# Reading a minibinder's interface with a DUF4375 protein

The surface this binder covers has a helical face, where aromatic rings lie among polar and acidic side chains, and an adjoining loop with two prolines and an exposed leucine. It belongs to a DUF4375 domain-containing protein from Blastocatellia, and the sequence may represent just one domain.

Target: METEDPLAGIWNDLPLTDDVDENLAWYRRLTRVQQVIYSTSNLTAEVYNGGFHQYFDNSSGLNAPEAADNFQELGLDDVADLVKEAMLVFGSDFPRDREARQAFLEAIPGDEPSEWNPFFLLDDRFYEIIKIPGAPPLHDEDRLTVALKNLVVKADS

Starting minibinder, 88 residues: MSREDVVVRIEKEDPKDFPPEYERAIRIPELPEDLRKELIEALEKKLGGSVVIIERDGDLIIGELPYGEFHRHLIKDFAKYHGAPYVA

All structures and binding effects here are computed by a model, not measured. Each round makes replacements in the binder and compares the variant with the baseline, the best design so far.

## The binder's two helices and the loop ahead of helix 2

Round 1. What happens with p.Glu38Phe/p.Lys46Phe/p.Glu69Pro/p.Phe70Asp, spanning both helices and the loop?

Result: The modelled interface deteriorates sharply, and the variant cannot be placed reliably. In the baseline, Glu38 only grazes target Leu138, but Lys46 hydrogen-bonds to the backbone of target His139, Glu69 rests on target Phe120, and Phe70 lies against target Tyr48 and Tyr127. The blame could fall on any of the replacements.

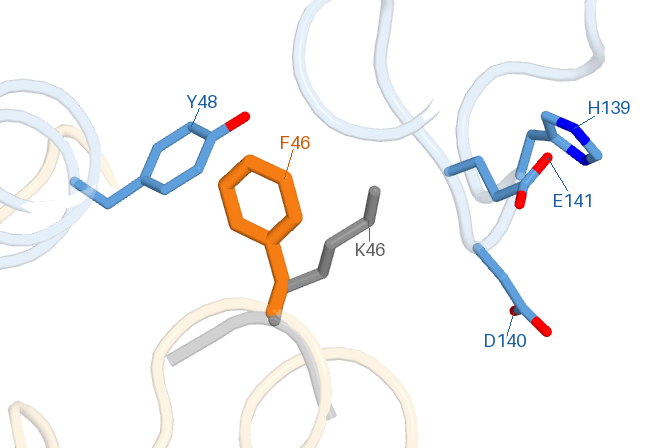
Here p.Lys46Phe is overlaid on the baseline pose near target His139 and Asp140, with the old side chain gray, the new one orange and target residues blue. In every panel, a dashed line is a polar contact in that particular model; some don't hold up in repeat predictions, and the text doesn't count them.

Round 2. How does p.Tyr67Glu/p.Asp77Phe, in the loop and helix 2, fare?

Result: Predicted affinity is much lower, with no dependable pose. The binder gives up the Tyr67 ring, which touches target His53 and Trp116, and the Asp77 charge, which forms a salt bridge with target Lys131. Either loss could matter.

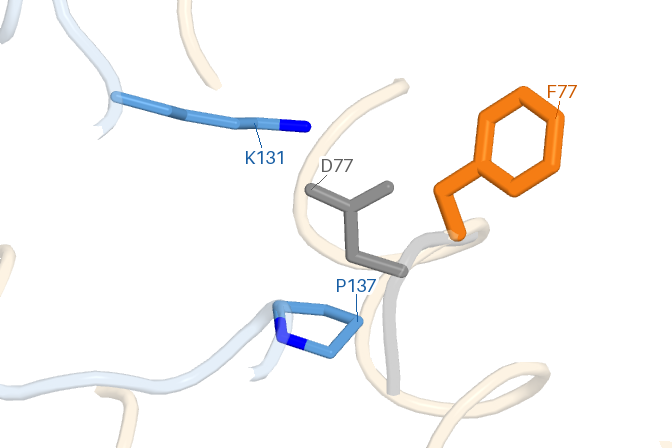
The replacement p.Asp77Phe is overlaid on the baseline pose beside target Lys131 and Pro137.

Round 3. What does removing a hydroxyl from helix 2, with p.Tyr81Phe, do?

Result: It is predicted to be neutral, and the baseline stays. Both rings sit against target Pro136 and Pro137. Aromatic faces stack well on proline, so the hydroxyl seems dispensable.

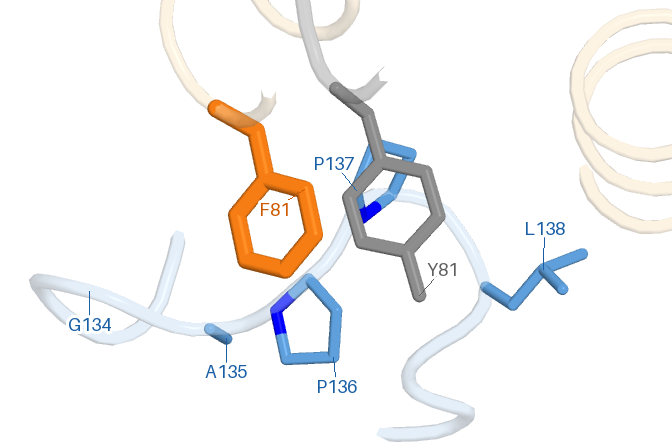
The replacement p.Tyr81Phe appears with target Pro136 and Pro137.

Round 4. What about p.Tyr67Ser/p.Phe70Leu, in the loop and helix 2?

Result: Predicted affinity is lower, and the binder's placement becomes uncertain. Serine is probably too short to cover target His53 and Trp116, while leucine offers target Tyr48 and Tyr127 no flat ring. The two effects cannot be separated.

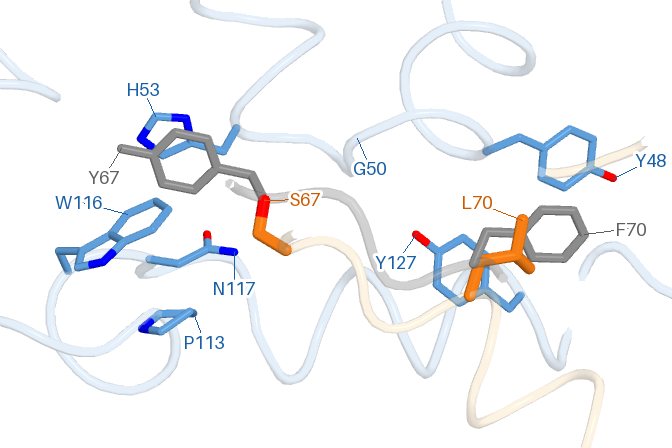
The pair p.Tyr67Ser/p.Phe70Leu is shown with target Tyr48, His53, Trp116 and Tyr127.

Round 5. How does helix 1 respond to p.Lys46Tyr?

Result: The replacement is predicted to be deleterious and leaves no trustworthy pose. A flexible lysine can reach the backbone of target His139, and its positive charge suits nearby target Asp140. A stiff, uncharged ring probably matches neither feature.

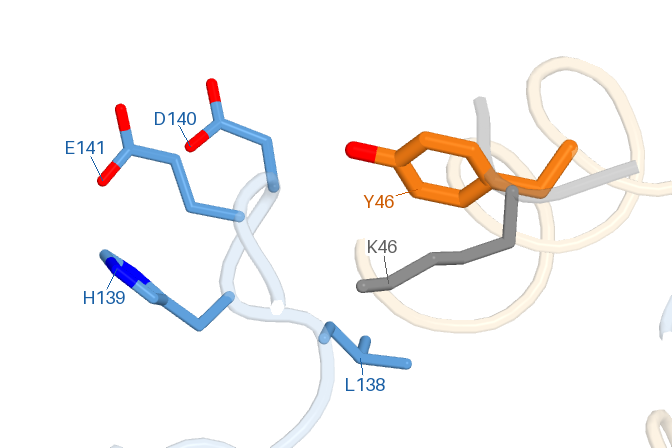
The replacement p.Lys46Tyr is drawn near target His139, Asp140 and Glu141.

Round 6. What follows from p.Glu69Asp/p.Asp77Val, in the loop and helix 2?

Result: A large deterioration of the modelled interface follows, with the pose unresolved. The shorter acid at binder position 69 may lose reach toward target Phe120, and valine cannot form a salt bridge with target Lys131.

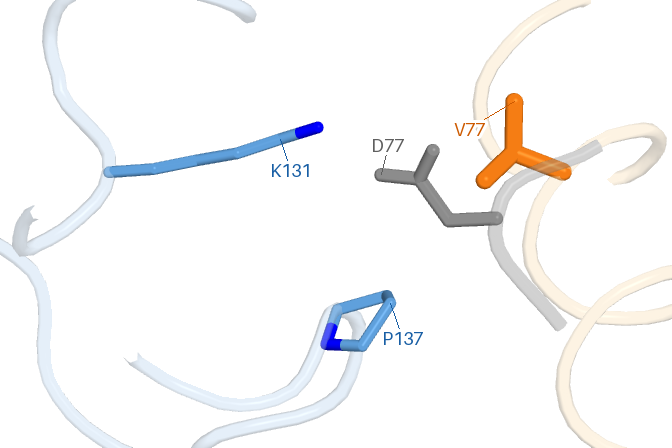
The replacement p.Asp77Val is superimposed on the baseline pose near target Lys131 and Pro137.

Round 7. What do two added methyl groups in helix 1, p.Ala42Val, change?

Result: The modelled interface improves, and this variant becomes the baseline. Like alanine, valine touches target Leu138, but it plausibly covers more of that hydrophobic side chain. Binder Lys46 gains a salt bridge to target Asp140, and binder Asp77 and His73 gain contact with target Leu138 and Lys131, respectively. In exchange, binder His73 loses its hydrogen bond to target Asp124, and binder Tyr81 leaves target Pro136.

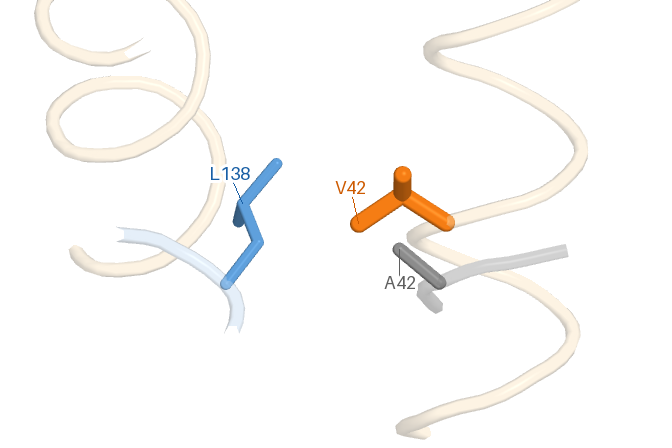
The replacement p.Ala42Val faces target Leu138.

## Helix 2 and the neighbouring positions

Round 8. What is the effect of p.Phe70Val/p.Tyr81Val, both in helix 2?

Result: Predicted affinity falls steeply, and no convincing pose emerges. Binder Phe70 meets target Tyr48 and Tyr127 in the baseline, while binder Tyr81 now leans on target Leu138. Valine has less reach than either ring and is less comfortable in a helix, so packing or folding could suffer.

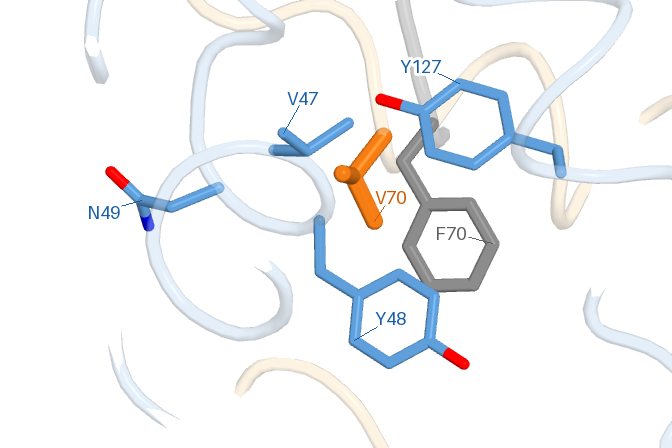
The replacement p.Phe70Val is shown with target Tyr48 and Tyr127.

Round 9. How does p.Ser50Thr/p.Gly68Ala/p.Phe70His/p.Phe78Glu, across both helices and the loop, compare?

Result: The set is predicted to be strongly deleterious, with no reliable placement. Baseline Ser50 hydrogen-bonds to target Asn49, and Gly68 brushes target Asn49 and Gly50, where added methyl groups might crowd. Binder Phe70, on the target's tyrosines, and Phe78, on target Leu138, both become more polar. No single cause is isolated.

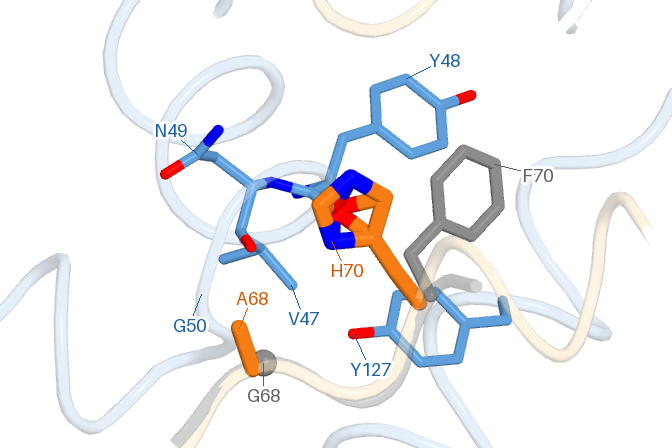
The pair p.Gly68Ala/p.Phe70His appears with target Tyr48, Asn49, Gly50 and Tyr127.

Round 10. What does a larger ring in the loop, p.Tyr67Trp, do?

Result: The modelled interface deteriorates greatly, and the pose is left in doubt. Tyrosine fits against target His53 and Trp116. Tryptophan is aromatic too, so the site appears to need a more particular shape or hydrogen-bonding group.

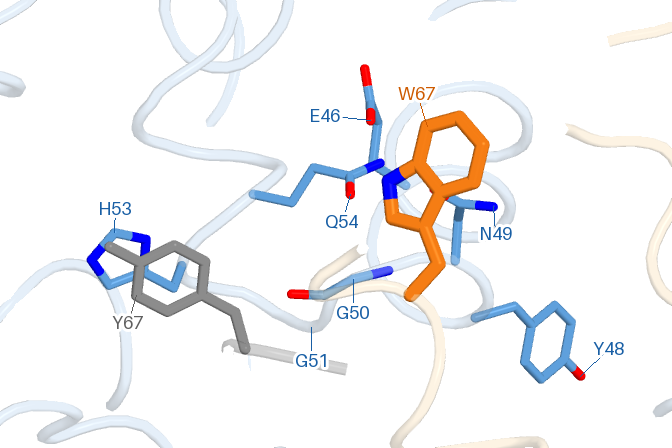
The replacement p.Tyr67Trp is overlaid on the baseline pose near target Asn49, His53 and Gln54.

Round 11. What comes of p.Leu65Ile/p.Glu69His, both in the loop?

Result: Predicted affinity is much higher, and both replacements join the baseline. Where Glu69 touched only target Phe120, His69 also meets target Asp123 and Tyr127 and hydrogen-bonds to target Asp124. Trading a negative charge for a hydrogen-bonding ring plausibly suits this acidic, aromatic patch. Binder Ile65 skims target Asn49, Gly50 and Gln54, where leucine made no steady contact, so it may contribute too.

Binder His73 regains its hydrogen bond to target Asp124 but loses one to target Lys131, along with its contact with target Glu128. The salt bridge from binder Lys46 disappears.

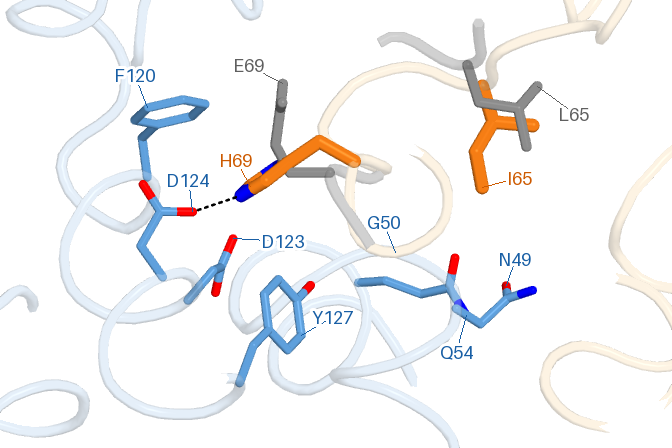
The pair p.Leu65Ile/p.Glu69His is drawn with target Asn49, Phe120, Asp123, Asp124 and Tyr127.

Round 12. How does a branched side chain in the loop, p.Tyr67Ile, perform?

Result: It is predicted to be highly deleterious, and the model finds no secure pose. In this baseline, Tyr67 touches target His53, Gly110 and Asn117 and hydrogen-bonds to the backbone of target Pro109. Isoleucine lacks both ring and hydroxyl. Considering all the variants here, tyrosine's exact geometry seems to matter.

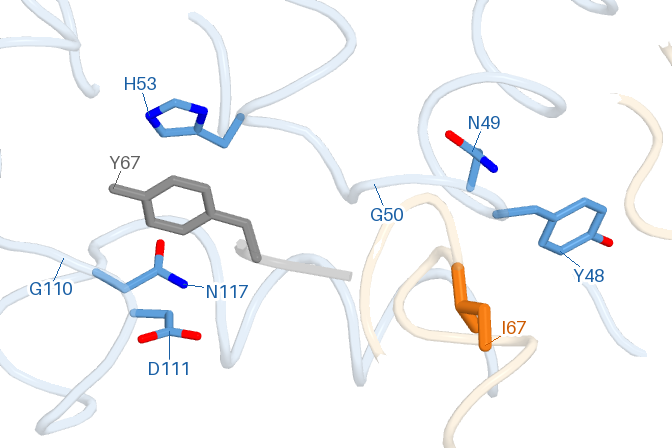
The replacement p.Tyr67Ile is superimposed on the baseline pose near target His53, Gly110 and Asn117.

Round 13. What happens with p.His69Trp/p.Phe70Leu/p.Asp77Ala/p.Phe78His, in the loop and helix 2?

Result: Predicted affinity drops a long way, and placement is unreliable. The changes disturb binder His69 at the acidic patch, Phe70 on the target's tyrosines, Asp77 at target Lys131 and Phe78 at target Leu138. Their separate costs are unknown.

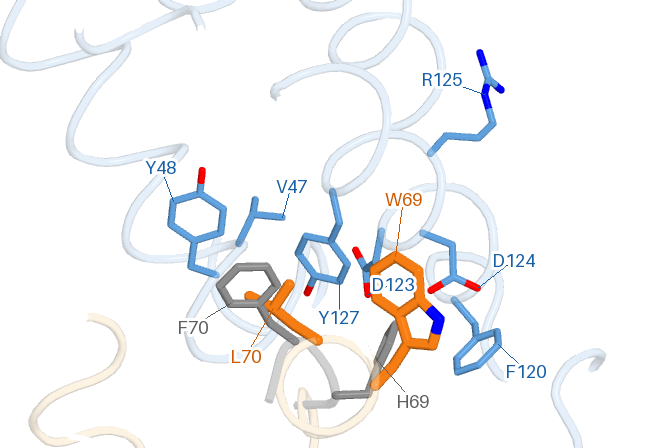
The pair p.His69Trp/p.Phe70Leu is overlaid on the baseline pose with target Tyr48, Phe120, Asp124 and Tyr127.

## The binder's body and the target's proline loop

Round 14. What about p.Ile28Val/p.Leu47Ser/p.Phe78Ser/p.Ala84Leu, spread over strand 1, both helices and a loop?

Result: The modelled interface improves, and all four enter the baseline. Binder positions 28 and 84 make no steady target contact before or after. Ser47 gives up leucine's faint contact with target Tyr48 and Asn49, and Ser78 merely grazes target Pro137, whereas phenylalanine rested on target Leu138.

These local contacts do not explain the gain, but the binder shifts. Its Glu41 reaches target Leu138, its Val42 meets target Pro137, and its Lys46 hydrogen-bonds to that proline's backbone. Hydrogen bonds from binder Ser50 to target Asn49, and from binder His69 and His73 to target Asp124, are lost. Smaller side chains may let helix 1 settle closer to the target's loop.

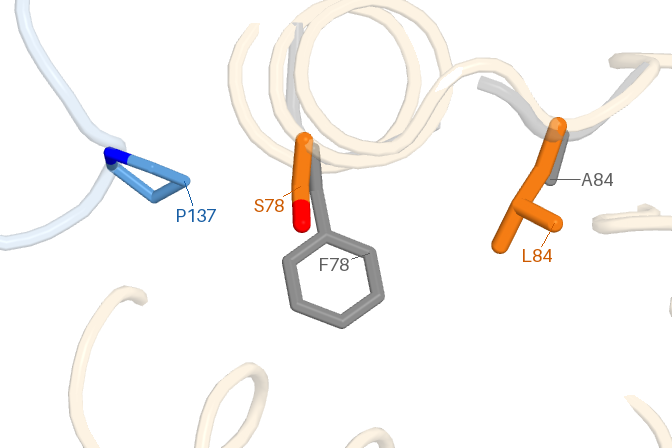
The pair p.Phe78Ser/p.Ala84Leu is shown with target Pro137, the old binder laid onto the new pose.

Round 15. How does helix 2 respond to p.Asp77Gly/p.Tyr81Met?

Result: The modelled interface deteriorates severely, leaving no credible pose. Glycine removes the salt bridge to target Lys131 and may loosen the helix. Methionine replaces a ring that lies across target Ala135, Pro136 and Pro137. Either could be responsible.

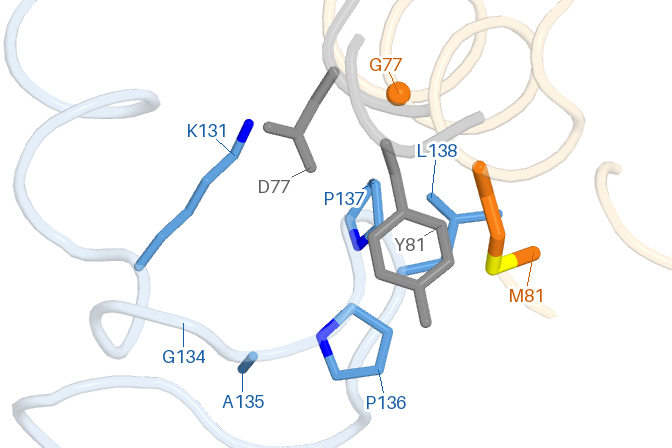
The pair p.Asp77Gly/p.Tyr81Met appears with target Lys131, Ala135, Pro136 and Pro137.

Round 16. What does p.Asp77Val, in helix 2, do on its own?

Result: Predicted affinity is far lower. Valine touches target Pro137 instead of pairing with target Lys131. The binder moves, and its Glu41, Val42 and Lys46 lose the contacts gained in round 14. The salt bridge may therefore help position the whole binder.

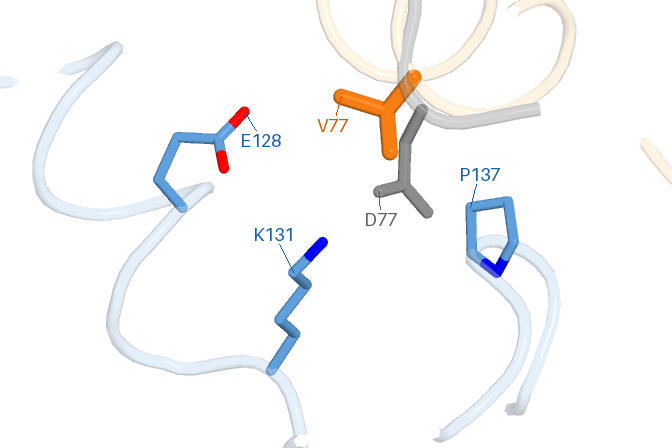
The replacement p.Asp77Val is drawn with target Glu128, Lys131 and Pro137.

## The whole interface

The best design is that of round 14, carrying p.Ile28Val/p.Ala42Val/p.Leu47Ser/p.Leu65Ile/p.Glu69His/p.Phe78Ser/p.Ala84Leu. Its interface is confidently modelled, and its predicted affinity is much higher than at the start.

Final sequence: MSREDVVVRIEKEDPKDFPPEYERAIRVPELPEDLRKELIEVLEKKSGGSVVIIERDGDLIIGEIPYGHFHRHLIKDSAKYHGLPYVA

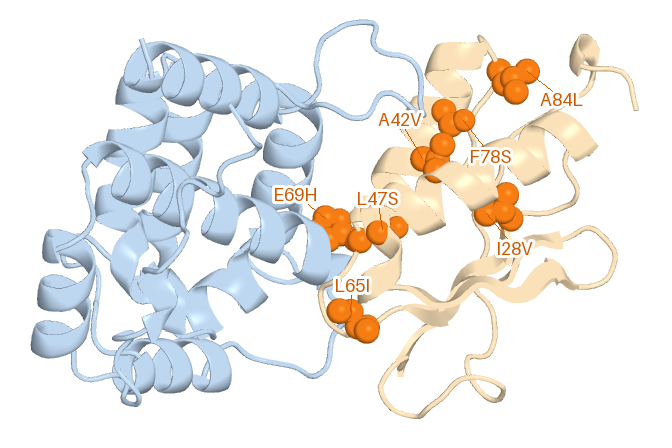
The final complex has the target in pale blue, the binder in pale orange and the replaced side chains as orange spheres.

On the target's helical face, the predictions favor binder rings: Tyr67 against target His53 and Asn117, Phe70 against target Tyr48 and Tyr127, and His69 against target Phe120 and Tyr127, now hydrogen-bonding to target Asp123. The case for Tyr67 rests on single replacements, whereas positions 69 and 70 change only alongside others.

Toward the target's loop, they favor the negative charge of binder Asp77 opposite target Lys131, a compact hydrophobic Val42 on target Pro137 and Leu138, and a flexible Lys46 reaching the backbone. Binder position 81 accepts tyrosine or phenylalanine over the prolines, while position 78 need not be aromatic.

The changes to avoid, on these predictions, are reshaping binder Tyr67, putting a ring at position 46, removing the charge at 77 and, less certainly, giving up the rings at 70 and 81.